The binder, a nanobody, covers a patch of acylphosphatase from Chloroflexus aurantiacus where a helix lies beside a strand. The patch offers aromatic and aliphatic side chains among polar and charged ones. Every structure and binding effect here is a computer prediction, not a measurement.

Target: MDLVRAHVFISGRVQGVSFRAYTRDRAREAQVKGWVRNLSDGRVEAVFEGTRPAVQKLISWCYSGPSQAQVERVEVHWEEPTGKEGIFTIVW

Starting binder: EVQLVESGGGLVQPGRSLTLSCAASGFTVSDYLMGWYRQAPGKQRELVAAIFEDGTYDIDSVRGRFTISRDNAKNSIYLQMNSLRPEDTALYYCARMGISIYSTDGEMYWGQGTQVTVSS

A model of the two together, with the target as the first chain:
């Protein structure tokens, strides 16, 4: 199957609740490549590159987040896959 | 006009099963990320399961017990709930979430909810 790439921005009470760590773990379990980081404006930003079902499942999880999160909005920008993303990591 | 109508809730004993249905109109369910949320008294509304094109997601507390599905001919989604526990007691909502195959705008649409009560 071809790769898809989603560039994602998550708003709400999403920092300081382990959002990045949970995202990394779920992405690795799904063999999705990319990265996640906190933005200075309080959002979480991520790139997901992998199979369509795996990326869609991760995006669905982003609407839930960790138990302490309150996700208010998930923005997704579909991009051309690069084929260059490594194992999913937290970046800063 | 977007409408979501849930049904199938009720009072059941622990260990039993229920199937929730959500009939949608004003849009095609297969074009959107669709989900079931629940809200117990005094708690925040939480995503329970979601379905989009080729994939499903469920939260850890319901994994193996609840299954989301879609029937495109009836423009409906379902939540099969097995091995029900008292902690599953909640008002269950169908939602059209803010992502489609065309674009994303973050806008959520909600049904009115159907009550599930699990009690002996």

Numbering runs sequentially along each chain, not by an antibody scheme. Residues are the binder's unless marked as the target's, and CDR1 to CDR3 are its variable loops. Each round is compared with the parent sequence, the best design so far.

## Round 1

Would Gly55Asn with Thr104Met strengthen the binder's grip? No, the predicted grip weakens, and the parent sequence stays. Gly55 in CDR2 only grazes target Gln56, as Thr104 in CDR3 does target Glu75 and Val76. The variant cannot be placed reliably, so its contacts offer no explanation.

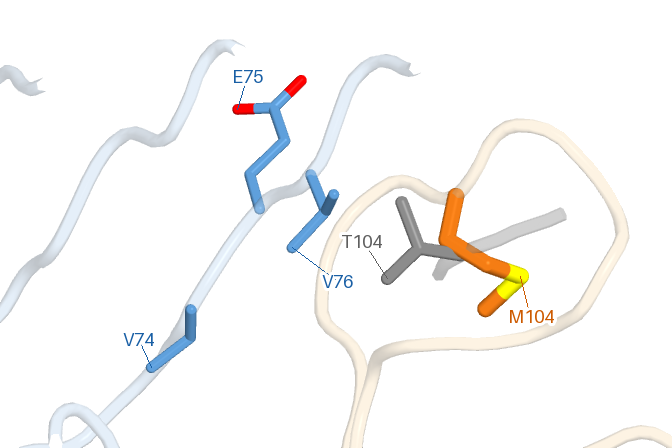
Thr104Met beside target Val74, Glu75 and Val76, with the old side chain gray, the new one orange and target residues blue. Only one of the repeated predictions is pictured each time, with dashes for its possible hydrogen bonds; some don't hold up in repeat predictions, and the text doesn't count them.

## Round 2

Does Thr56Glu with Tyr57Lys improve on the parent sequence? No, predicted binding declines, and both swaps are dropped. In CDR2, Tyr57 rests against target Ser60 and Trp61, while Thr56 brushes target Lys57. No dependable pose emerges, but trading an aromatic ring for a flexible, charged chain may remove useful packing.

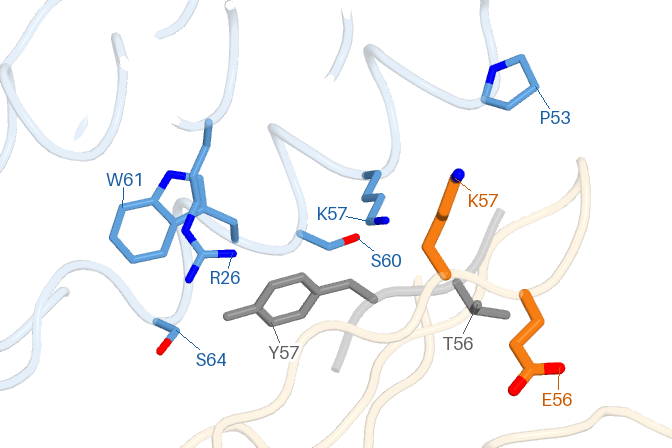
Thr56Glu and Tyr57Lys, overlaid on the parent's pose, near target Lys57, Ser60 and Trp61.

## Round 3

What is the expected effect of Leu33Ala, Phe52Ile and Asp54Glu? They are expected to diminish binding greatly and are not kept. Leu33 in CDR1 lies against target Ser60 and Tyr63. In CDR2, Phe52 meets target Gln56, and Asp54 skims the helix. The new arrangement is uncertain; smaller side chains at 33 and 52 may leave the helix poorly covered.

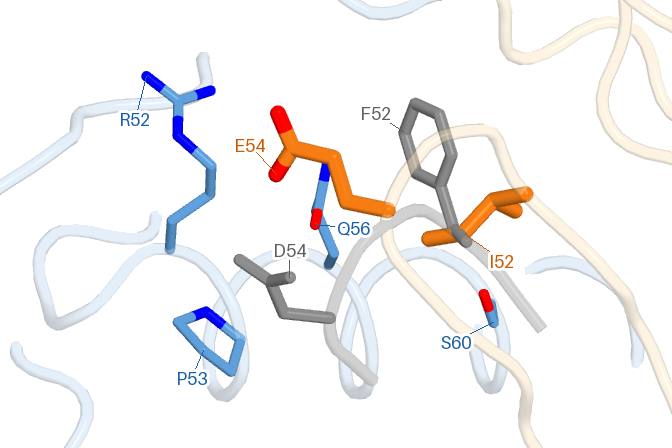
Phe52Ile and Asp54Glu near target Arg52, Pro53, Gln56 and Ser60.

## Round 4

How do Glu53Leu and Gly98Phe affect the thermodynamic favorability of binding? The computed favorability falls sharply, so the parent sequence stands. Glu53 forms a salt bridge with target Arg52 and a hydrogen bond to target Gln56, while the Gly98 backbone in CDR3 bonds to target Tyr63. Leucine cannot make those side-chain bonds, and phenylalanine may crowd the loop, though no trustworthy pose confirms this.

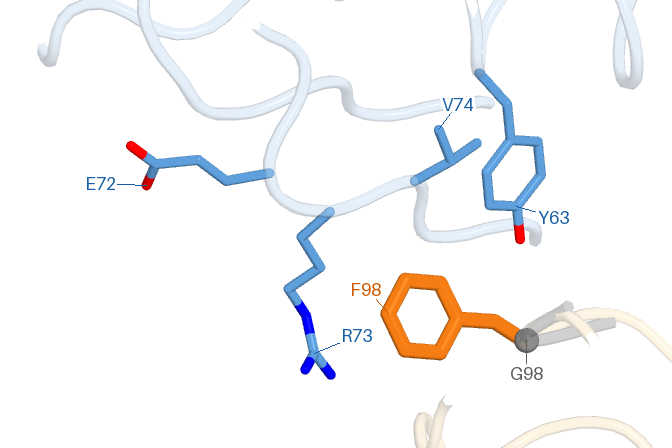
Gly98Phe, overlaid on the parent's pose, near target Tyr63, Arg73 and Val74.

## Round 5

With Phe52Met, Ile99Thr and Ser103Gly, would the complex be more or less stable? It is predicted to be much more stable, and all three enter the parent sequence. Met52 meets target Gln56 as phenylalanine does. In CDR3, Ile99 packs against target Ile59, Tyr63 and Val76; threonine keeps the latter two and adds backbone and side-chain hydrogen bonds to that tyrosine. Position 103, previously without a steady partner, now grazes target Val76 and Trp78. The new bonds are a plausible cause, but this round cannot separate the swaps.

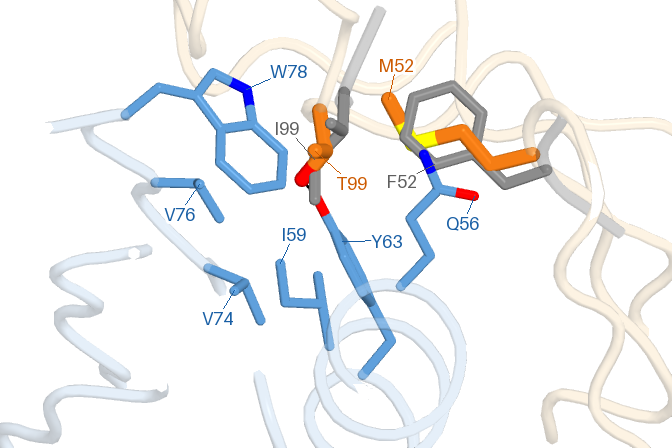
Ile99Thr and Phe52Met with target Gln56, Ile59, Tyr63 and Val76.

## Round 6

Would Gly103Glu tighten the grip? No, the modelled grip loosens, and glycine stays. Glutamate gains packing and a hydrogen bond with target His77, but Glu53 loses its bond to target Gln56, and Thr99 its packing against target Tyr63. The local gain seems not to repay the losses elsewhere.

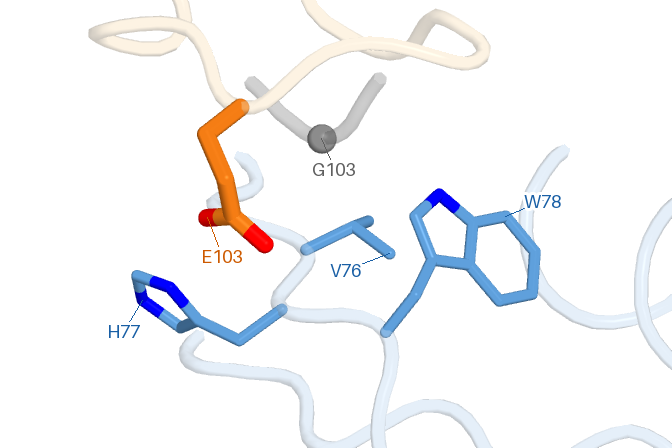
Gly103Glu beside target Val76, His77 and Trp78.

## Round 7

Does the Thr104Gly version bind better than the parent sequence? Yes, predicted binding improves, and the swap is kept. Threonine's packing against target Glu75 and Val76 disappears, as does Thr99's against target Tyr63, but the backbone-to-backbone hydrogen bond with target Val76 survives. Glycine's flexibility may let the loop make that bond with less strain.

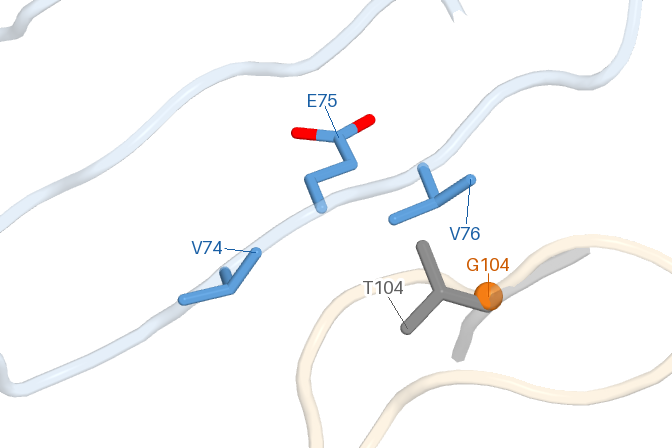
Thr104Gly beside target Val74, Glu75 and Val76.

## Round 8

What should Ser100Asp do to binding? It is expected to diminish binding severely, so serine remains. The backbone hydrogen bond from this CDR3 position to target Trp78 fades to a glancing contact. Thr99 also leaves target Ile59, while framework Leu47 reaches target Ser64, suggesting that the binder shifts.

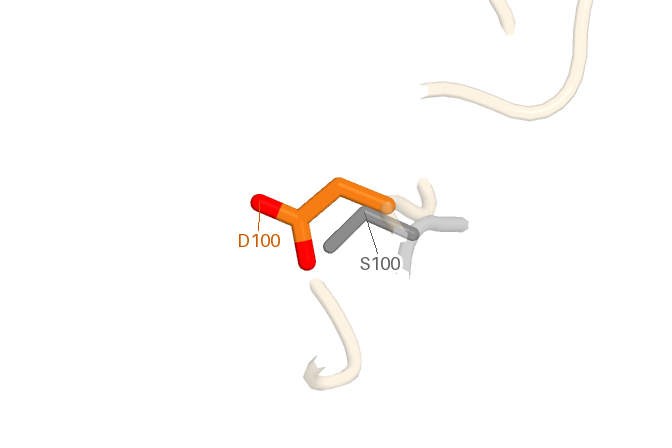
Ser100Asp, with no target residue near enough to be drawn.

## Round 9

How does the favorability of binding respond to Tyr57Asn, Gly98Asn and Glu107Asp? It drops steeply in the prediction, and none is kept. Tyr57 covers target Lys57, Ser60 and Trp61, Gly98 bonds to target Tyr63, and Glu107 hardly reaches target Arg73. Without a credible pose, losing the ring or glycine's backbone freedom is only a possible cause.

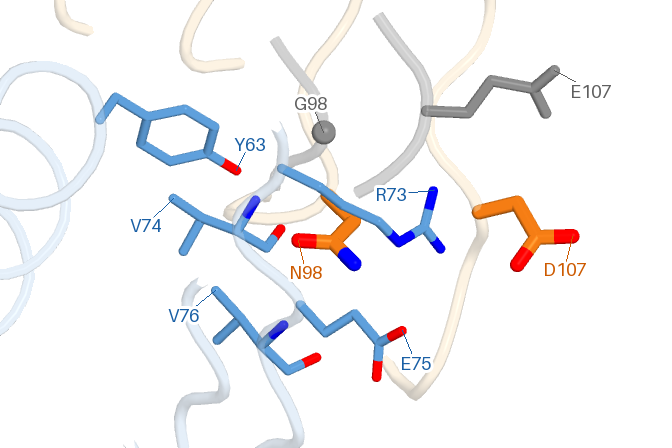
Gly98Asn and Glu107Asp near target Tyr63, Arg73 and Glu75.

## Round 10

If Tyr102Ile went into CDR3, would the complex be more or less stable? The modelled complex is far less stable, so tyrosine stays. Either residue only brushes target Trp78, and the contacts do not explain the loss.

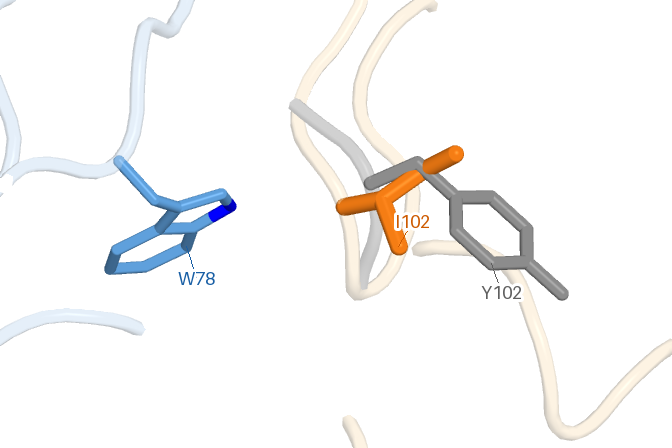
Tyr102Ile beside target Trp78.

## Round 11

Would Leu33Pro, Asp105Thr and Gly106Arg strengthen the hold on the target? No, the predicted hold is much weaker, and all are discarded. Leu33 leans on target Tyr63, the Asp105 backbone bonds to target Arg73, and Gly106 skims the strand. The variant's placement is unresolved, but proline may distort CDR1, and arginine may repel target Arg73.

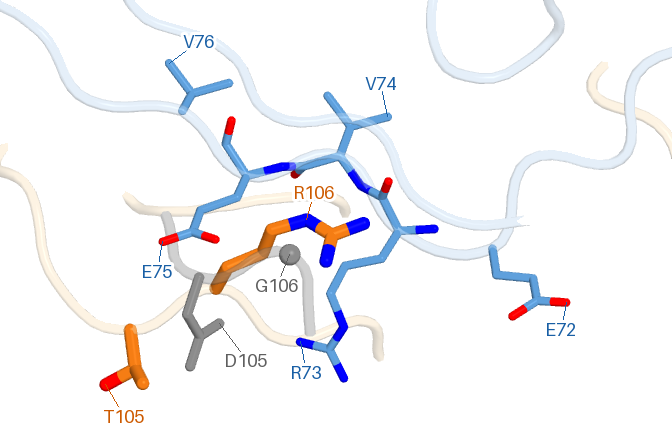
Gly106Arg and Asp105Thr, overlaid on the parent's pose, near target Arg73, Val74 and Glu75.

## Round 12

Compared with the parent sequence, do Leu33Ala, Met97Leu and Tyr102Ser improve binding? No, computed binding declines greatly, and nothing carries forward. Leu33 and Met97 both press against target Tyr63, while Tyr102 grazes target Trp78. Thinner hydrophobic cover for target Tyr63 could be responsible, although the new contacts cannot be established.

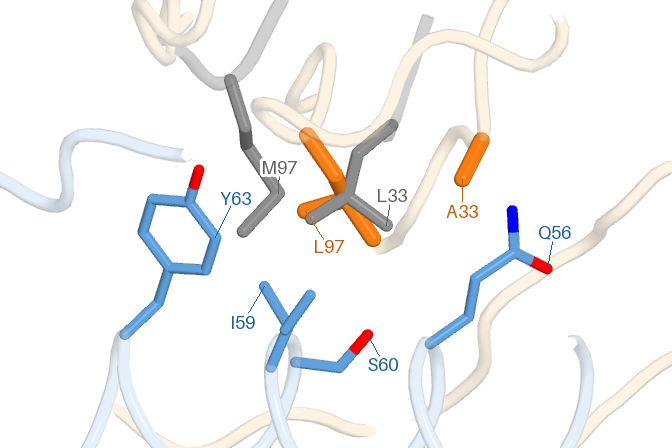
Leu33Ala and Met97Leu near target Ile59, Ser60 and Tyr63.

## Round 13

What effect is expected from Glu53Asp with Gly106Ala? They are expected to enhance binding, and both join the parent sequence. The shorter Asp53 retains the hydrogen bond to target Gln56. Alanine packs against target Arg73 and Glu75, which glycine only skims. Meanwhile, Asp54 loses its salt bridge to target Arg52 and its packing against target Arg52 and Pro53. The added methyl may outweigh that, but neither swap is tested alone.

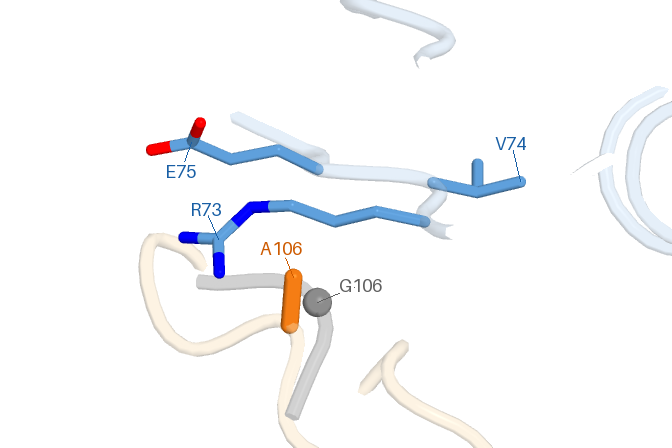
Gly106Ala beside target Arg73, Val74 and Glu75.

## Round 14

How does Gly104Pro affect the favorability of binding? The predicted favorability goes down, and glycine is retained. Proline lies against target Glu75, Val76 and His77, but the backbone hydrogen bond with that valine is gone. Proline has no amide hydrogen to donate and stiffens the chain, which probably costs more than its packing returns.

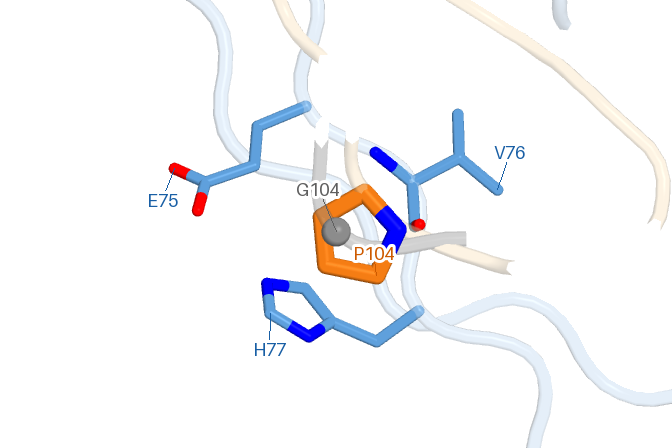
Gly104Pro beside target Glu75, Val76 and His77.

## Round 15

Would Thr99Ile leave the complex more or less stable? It is computed to be much less stable, so threonine stays. Isoleucine packs against target Ile59, Tyr63 and Val76 but forfeits the hydrogen bonds to that tyrosine, and Ala106 loses its packing against target Glu75. This reversal isolates position 99 and suggests that threonine's hydroxyl contributes to the gain in round 5.

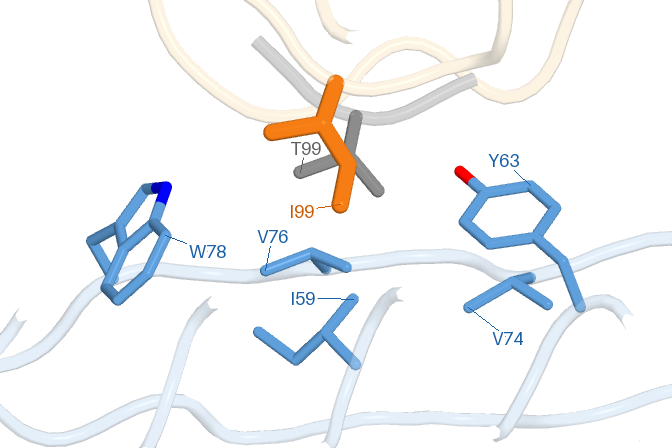
Thr99Ile among target Ile59, Tyr63, Val76 and Trp78.

## Round 16

Would Ala50Val firm up the grip? No, the predicted grip weakens greatly, and alanine remains. In CDR2, valine presses against target Ser60, which alanine scarcely reaches. Leu33, Thr99 and Ala106 lose packing against target Tyr63, Ile59 and Arg73, respectively. Leu47 meets target Ser64, and Asp105 gains a salt bridge to target Arg73 but nears the like-charged target Glu75. The extra bulk appears to unseat the binder.

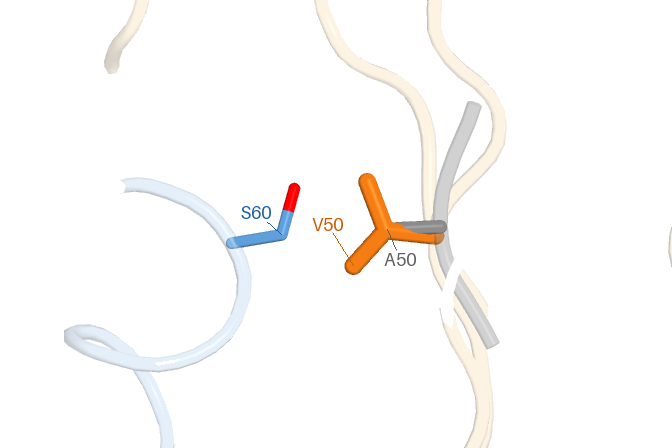
Ala50Val beside target Ser60.

## The resulting design

Which design comes out best? It is the one from round 13, carrying Phe52Met, Glu53Asp, Ile99Thr, Ser103Gly, Thr104Gly and Gly106Ala. It is predicted to bind far better than the starting binder, with a confidently modelled interface.

Final binder: EVQLVESGGGLVQPGRSLTLSCAASGFTVSDYLMGWYRQAPGKQRELVAAIMDDGTYDIDSVRGRFTISRDNAKNSIYLQMNSLRPEDTALYYCARMGTSIYGGDAEMYWGQGTQVTVSS

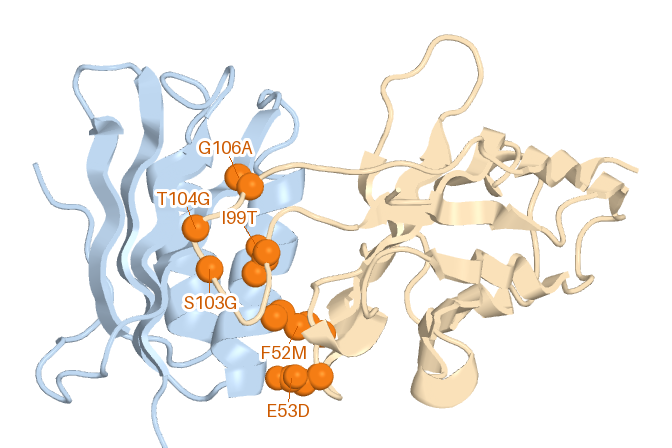
The final complex, with the target pale blue, the binder pale orange and side chains that differ from the start as orange spheres.

What does this target want from a binder? The predictions favor surrounding target Tyr63 with hydrophobic Leu33, Met97 and Met108, plus hydrogen bonds from the Gly98 backbone and the small, polar Thr99. Along the helix, they favor an aromatic ring at 57, with methionine at 52 and an acidic hydrogen-bond partner at 53 for target Gln56. Along the strand, they favor small residues: Ser100 and Gly104 bonding through their backbones to target Trp78 and Val76, glycine at 103 and alanine at 106.

The predictions argue against added bulk at 50, acidic side chains at 100 or 103, isoleucine at 99 or 102, and proline at 104. They also disfavor extra packing that comes at the cost of the loop's backbone hydrogen bonds.